Substitutions in a minibinder against an HTH hxlR-type protein

The target was an HTH hxlR-type domain-containing protein from Alphaproteobacteria.

Target sequence: MRWSELESADCPIARALSILGDRWTLMILRDCFFGVHRFEAFQANLGISRTILRDRLAHLVQAGILVQRPYQDRPVRYDYVLSAKGKALNGVMLMLGEWGRTAVDGQPETQIRHRHQTCGHVLTPYVACAACGEEVVAKDVRAVRAA

Starting minibinder sequence: MEKYIKKFKKFIEIIKATLAKAKDKKFRIQLEDRIDLLSDAVNNPEKYTEEDFEFLDYQASALAFELIYLVRKHGLTEFEKAIKEYLKQ

Here is the predicted structure of the unmutated complex.
Amino acid sequence: MRWSELESADCPIARALSILGDRWTLMILRDCFFGVHRFEAFQANLGISRTILRDRLAHLVQAGILVQRPYQDRPVRYDYVLSAKGKALNGVMLMLGEWGRTAVDGQPETQIRHRHQTCGHVLTPYVACAACGEEVVAKDVRAVRAA
Amino acid sequence: MEKYIKKFKKFIEIIKATLAKAKDKKFRIQLEDRIDLLSDAVNNPEKYTEEDFEFLDYQASALAFELIYLVRKHGLTEFEKAIKEYLKQ
Repeated sequence: MRWSELESADCPIARALSILGDRWTLMILRDCFFGVHRFEAFQANLGISRTILRDRLAHLVQAGILVQRPYQDRPVRYDYVLSAKGKALNGVMLMLGEWGRTAVDGQPETQIRHRHQTCGHVLTPYVACAACGEEVVAKDVRAVRAA
Repeated sequence: MEKYIKKFKKFIEIIKATLAKAKDKKFRIQLEDRIDLLSDAVNNPEKYTEEDFEFLDYQASALAFELIYLVRKHGLTEFEKAIKEYLKQ
């Protein structure tokens, strides 16, 4: 499937990849959840070229994931903050990070974790069915068409 | 909101003290960015909801963990204890 076809696909993963299917895009989003919000700070943190960074930030603004806000008039400068749509990616980023924490054979576990403020424990996220509350594992999932 | 403002003021002071000794340009930019993020909420709290403060606190906690690594990397480990104390709040 070509990149331009991902946006219109009847596949939720393909649709997600039309926005997120780039390693720079995912690293920019990770930095946004860490509070990075200015062009130069993204560049310093990621080592990304100015051209690539500009393109990816523009794409995320166009997709409604980031909101561009002026913070200086002369010259005009902008910051980039997560919209409500962008903040909704928090669960995706948590699950990606949990899988990635141990995903590379021969590397130690990464050390950054999150605390679940409600219960006070180190967060270990998992997928649960909203209807019954049970943890979802692959053997218990089958594809269906929505009614 | 008052607990977040008090908490963020403490973190801003730690970051400013680190910035005063930080020499690496990239590290200074990272520190300044974080000060700016939290300072607007502290100085203009009426622009923010309780949910906004909760999200900022999430971001600040993530930053604090990263900052422990960064102060070690840049030879500024005298700030590590204060950052760890911030995280216990």

Every structure and every effect on binding described here came from computational prediction, and none was measured.

Mutant 1. E66S replaced a glutamate on the binder's third helix with a small, uncharged serine. The starting design, which served as the current lead, could not be placed reliably on the target, so Glu66 had no known partners. The predicted effect on binding was neutral. The mutant's placement was also uncertain, and the substitution was not kept.

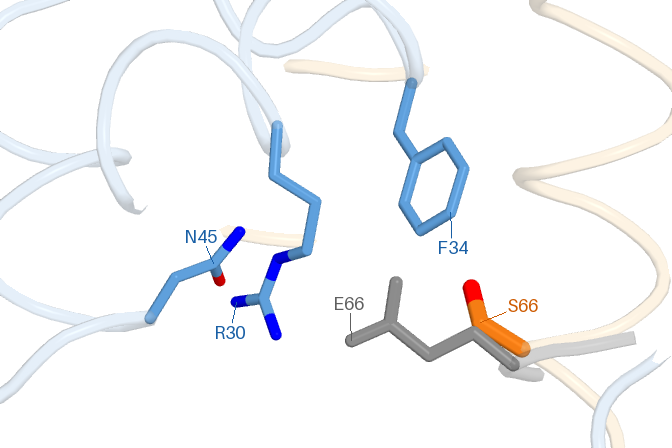
Close-up of E66S with target Arg30, Phe34 and Asn45, showing the old side chain in gray, the new one in orange and target residues in blue. Here and below, any dashes link polar atoms that lie close in one sampled model; the discussion ignores those that don't recur across predictions.

Mutant 2. F55L exchanged an aromatic ring on helix 3, its contacts unknown, for a smaller aliphatic side chain. In the modelled complex, this mutant bound less favorably than the current lead. It had no dependable binding position, so the result only hinted that the ring was useful.

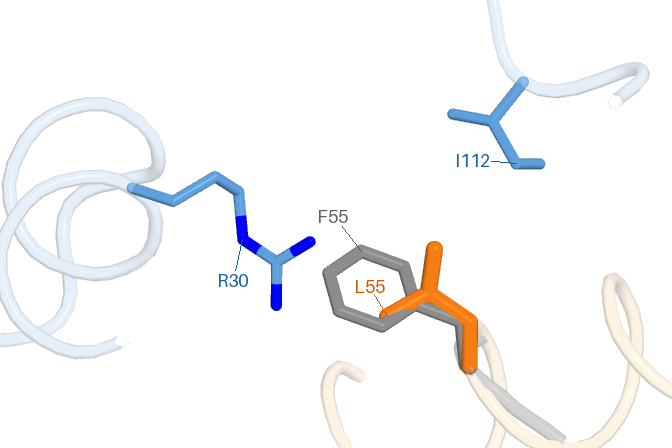
F55L with target Arg30 and Ile112, the old binder laid onto the new pose.

Mutant 3. Q59K put a positive charge on helix 3 in place of a neutral amide with no assigned partners. The mutant showed poorer predicted binding. Its position on the target was too uncertain to reveal why.

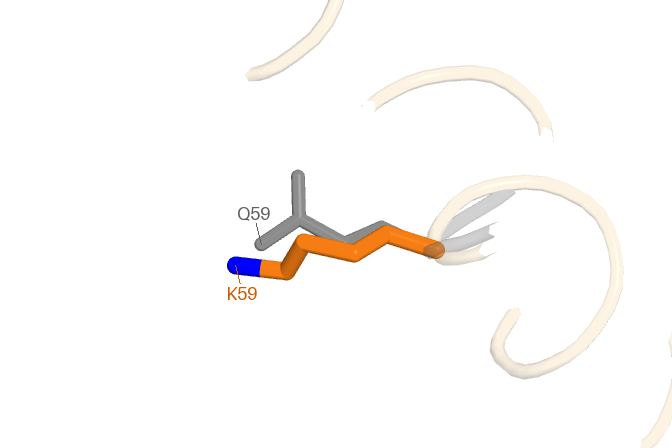
Q59K, with the old binder laid onto the new pose and no target residue near enough to draw.

Mutant 4. L37V shortened a hydrophobic side chain on helix 2 whose contacts were unresolved. The computed effect on binding was neutral. The new valine rested against target His37, but this brought no clear advantage, and the binder kept Leu37.

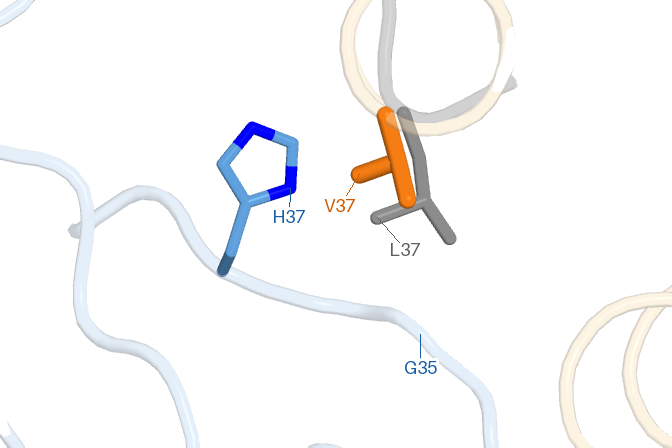
L37V with target Gly35 and His37.

Mutant 5. E66D kept the charge of binder Glu66, still without known partners, on a shorter side chain. The mutant was modelled to bind about as favorably as the current lead. No trustworthy contacts emerged for the aspartate.

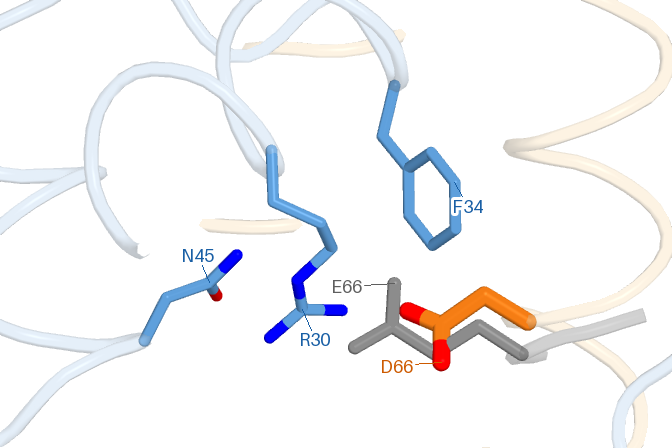
E66D with target Arg30, Phe34 and Asn45.

Mutant 6. L37Q swapped binder Leu37, its surroundings undefined in the current lead, for a polar amide. Predicted binding was essentially unchanged. With neither design reliably docked, this said little about the position's preferences.

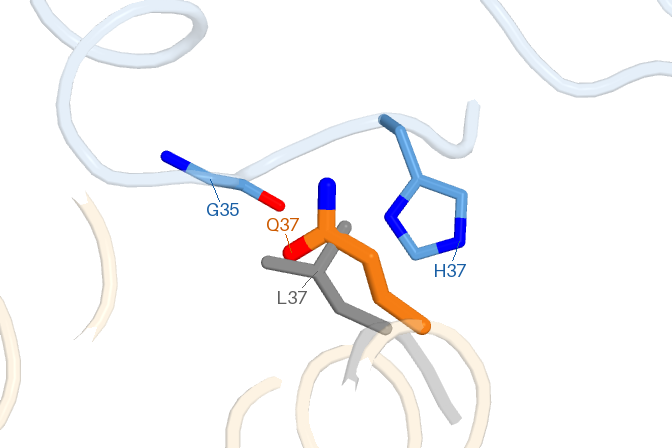
L37Q with target Gly35 and His37.

Mutant 7. D33H introduced an imidazole ring on helix 2 in place of a carboxylate with no established contacts. The prediction came out neutral. The arrangement of the complex remained doubtful, and the aspartate stayed.

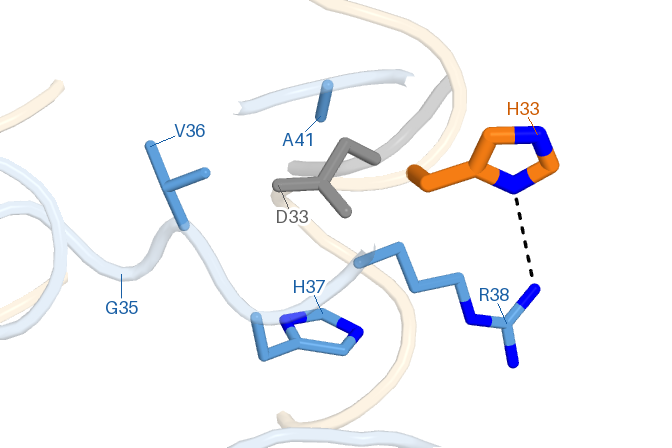
D33H with target Gly35, Val36, His37, Arg38 and Ala41.

Mutant 8. Q59N shortened binder Gln59, whose partners were unknown, by one carbon. In the modelled complex, the mutant bound less favorably than the current lead. No reliable contacts explained this, although the setbacks with both lysine and asparagine suggested that the amide and its reach mattered together.

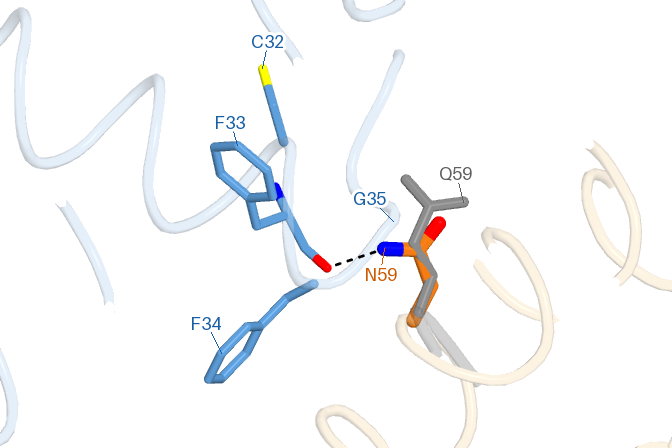
Q59N with target Cys32, Phe33, Phe34 and Gly35.

Mutant 9. I29S replaced a branched hydrophobic residue on helix 2, again without defined contacts, with a small polar one. The mutant showed poorer predicted binding. Loss of nonpolar surface was a plausible cause, but there was no settled complex to check it against. The starting design remained the current lead.

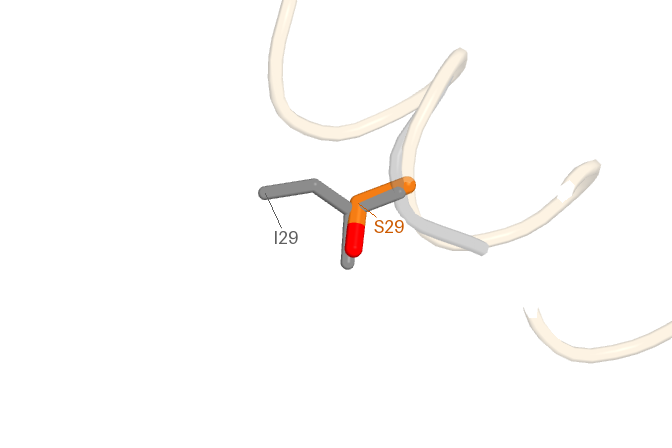
I29S, with the old binder laid onto the new pose and no target residue within drawing distance.

Mutant 10. F65A cut a phenylalanine on helix 3, with no known partners, down to a methyl group. The predicted effect on binding was strongly favorable. The binder now took up a well-defined position, with its Ala65 against target Ile112. The ring had probably been too bulky to let the helix settle there. This mutant became the current lead.

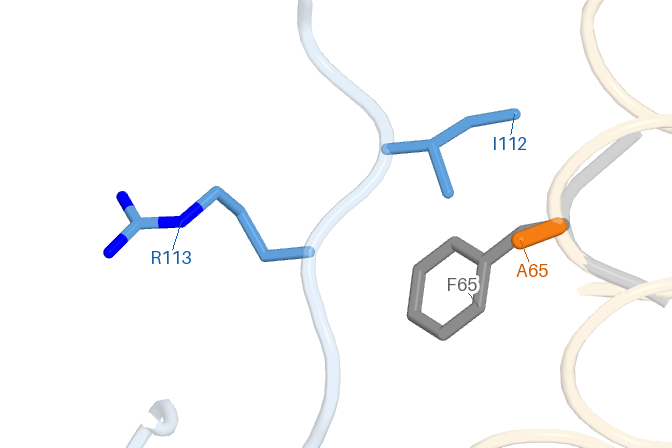
F65A with target Ile112 and Arg113.

Mutant 11. L63F enlarged a helix 3 leucine that lay against target Phe34. In the modelled complex, the mutant bound far more favorably than the current lead. The new ring only grazed target Phe34, so direct packing did not explain the gain. Elsewhere, binder Gln30 traded its hydrogen bond with target Asn45 for packing against it and a bond to the backbone of target Ala41, while binder Asp33 gained a hydrogen bond to the backbone of target Arg38. Binder Tyr58 and Gln59 lost packing against target Asn90 and Phe34, respectively. The binder may have shifted to seat helix 2 better. L63F was carried forward with F65A.

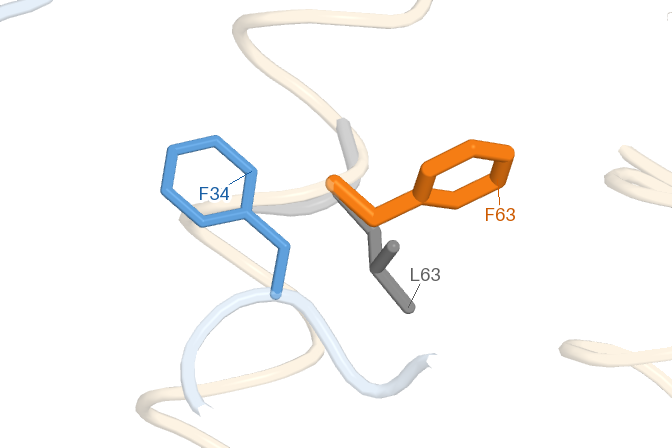
L63F with target Phe34.

Mutant 12. A62G removed a helix 3 methyl group that touched target Phe34. Predicted binding was about the same. Glycine hardly reached that ring, and binder Glu66 lost its packing there too. Binder Tyr58 packed against target Asn90 instead of Phe33, and binder Arg34 gained a hydrogen bond to the backbone of target Gly35. Gains and losses may have cancelled, and the alanine was retained.

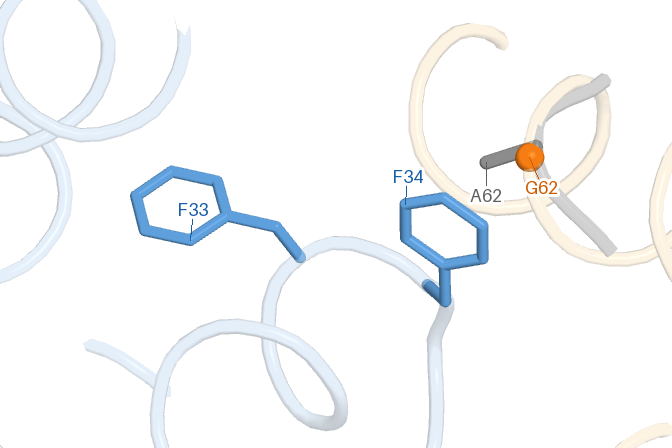
A62G with target Phe33 and Phe34.

Mutant 13. F55D placed a carboxylate where the binder's Phe55 had nestled against target Phe33, Leu82 and Lys87. The computed effect was strongly unfavorable, and the binder could no longer be placed with confidence. A short, charged group probably could not cover this largely nonpolar patch, even with a lysine nearby.

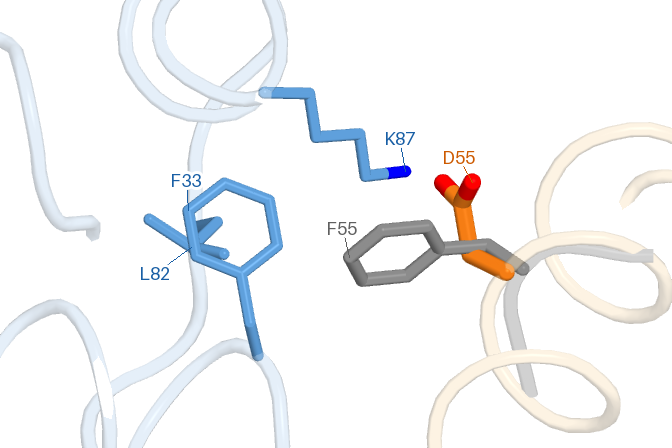
F55D laid onto the earlier design's pose, with target Phe33, Leu82 and Lys87.

Mutant 14. A65I added branched bulk where binder Ala65 met target Ile112. The mutant was modelled to bind less favorably than the current lead. Isoleucine kept that contact, and binder Tyr58 gained packing against target Asn90, so no lost interaction accounted for the decline. Since alanine had also outperformed phenylalanine, space here was probably limited.

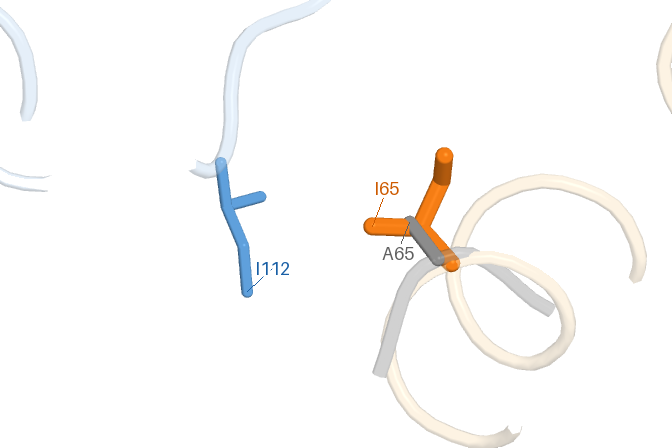
A65I with target Ile112.

Mutant 15. F55I offered a branched aliphatic side chain in place of the binder ring that contacted target Phe33, Leu82 and Lys87. The mutant showed much poorer predicted binding. Isoleucine reached only Lys87 of that patch, and a new hydrogen bond from binder Tyr58 to target His114 did not compensate. Together with the leucine and aspartate results, this suggested that the site needed the ring's size and shape as well as its hydrophobicity.

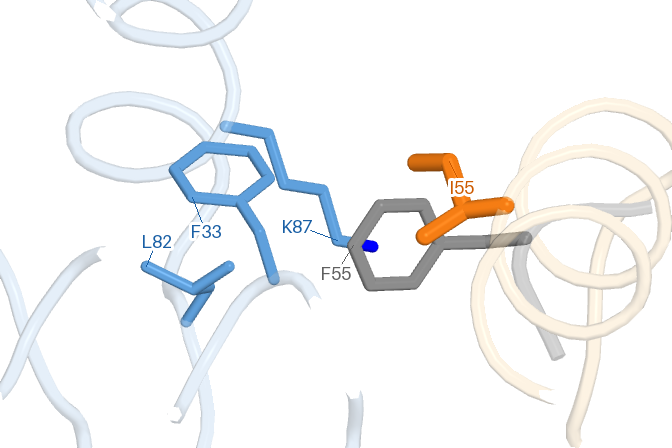
F55I with target Phe33, Leu82 and Lys87.

Mutant 16. Q30N shortened the helix 2 glutamine that hydrogen-bonded to the backbone of target Ala41 and leaned on target Asn45. The predicted effect was neutral. Asparagine merely brushed target Val36 and Asn45, which implied that the glutamine's hydrogen bond was dispensable. The current lead stayed as it was.

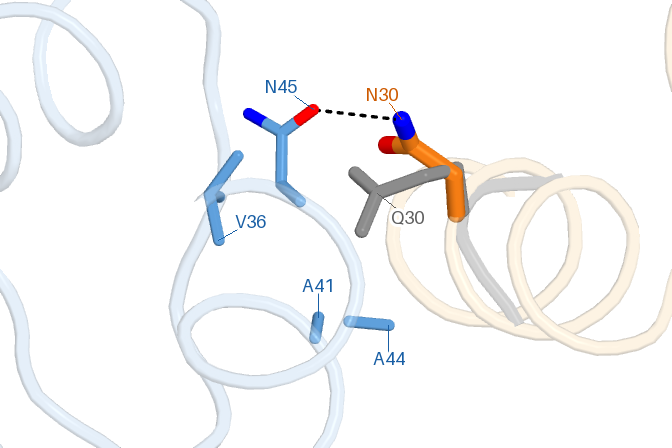
Q30N with target Val36, Ala41, Ala44 and Asn45.

Mutant 17. D36Q neutralized a helix 2 aspartate that packed against target Arg38 and formed a salt bridge with it. In the modelled complex, the mutant bound about as favorably as the current lead. Glutamine kept the packing and hydrogen-bonded to target His37 and Arg38, while binder Asp33 lost its bond to that arginine's backbone. The new bonds plausibly offset the losses, but the substitution was not adopted.

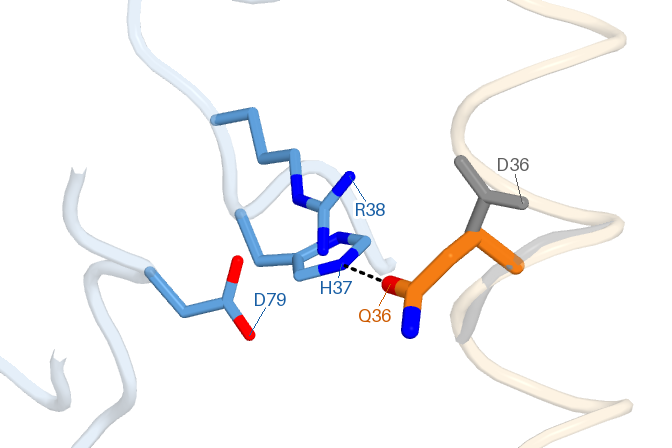
D36Q with target His37, Arg38 and Asp79.

Mutant 18. E66V put a nonpolar residue in place of binder Glu66, which formed a salt bridge with target Arg30 and lay against target Phe34. The mutant showed poorer predicted binding. Valine preserved the packing but not the charge pair, the likely source of the cost. Serine may have been tolerated earlier because the starting design had no stable placement to support that bridge.

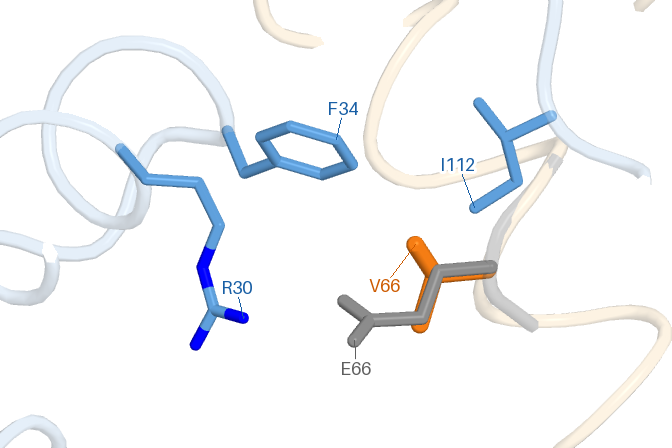
E66V with target Arg30, Phe34 and Ile112.

Mutant 19. Q30R installed a long, positive side chain where binder Gln30 had contacted target Ala41 and Asn45. The computed effect on binding was unfavorable. The arginine packed against target Asn45 and hydrogen-bonded to it, but also came close to the target's own Arg30. Because asparagine had given up the bond to target Ala41 without clear cost, repulsion between like charges was the likelier explanation.

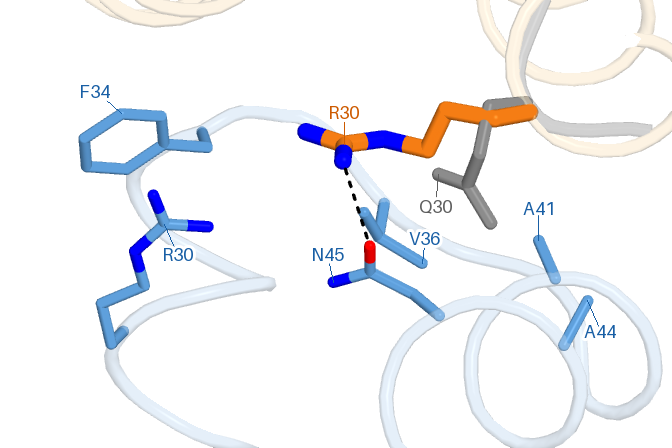
Q30R with target Arg30, Phe34, Val36, Ala41, Ala44 and Asn45.

The best design overall was mutant 11, carrying F65A and L63F. It had a confidently modelled interface and was predicted to bind far better than the start.

Final sequence: MEKYIKKFKKFIEIIKATLAKAKDKKFRIQLEDRIDLLSDAVNNPEKYTEEDFEFLDYQASAFAAELIYLVRKHGLTEFEKAIKEYLKQ

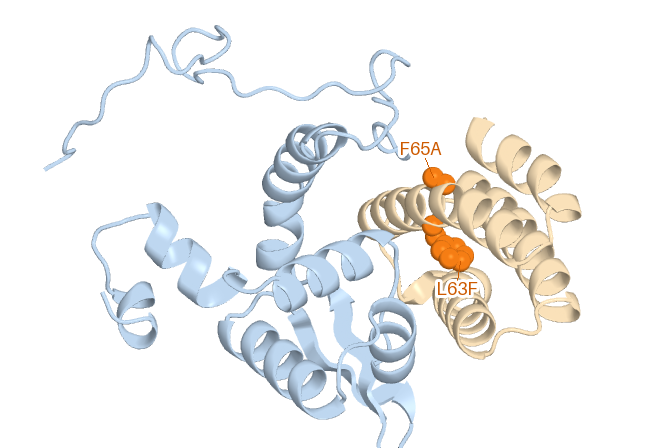
The whole final complex, with the target in pale blue, the binder in pale orange and the side chains from F65A and L63F as orange spheres.

The predictions favored a binder that laid two helices across the target's surface around Phe33, Phe34 and the following loop. On binder helix 3, the clearest preferences were phenylalanine at 55, covering target Phe33, Leu82 and Lys87, and a small alanine at 65, beside target Ile112. Phenylalanine was strongly preferred to leucine at binder position 63, perhaps indirectly, and glutamate at 66 paired with target Arg30. Binder Gln59 hydrogen-bonded to the backbone of target Cys32, consistent with its earlier advantage over asparagine and lysine.

On binder helix 2, the predictions favored hydrophobic Ile29, which lay against target Glu40, Ala41 and Ala44. Either neutral amide served at binder position 30, and either aspartate or glutamine at 36. Binder Asp33, Arg34 and Leu37 lined the target's loop, and binder Lys26 and Tyr58 made further contacts, but none of these was varied once the current lead was well placed.

The changes to avoid, according to the predictions, were removing the binder's ring at 55, adding bulk at 65, shortening or charging the amide at 59, making 29 small and polar, giving up the salt bridge at 66, and placing a positive charge at 30.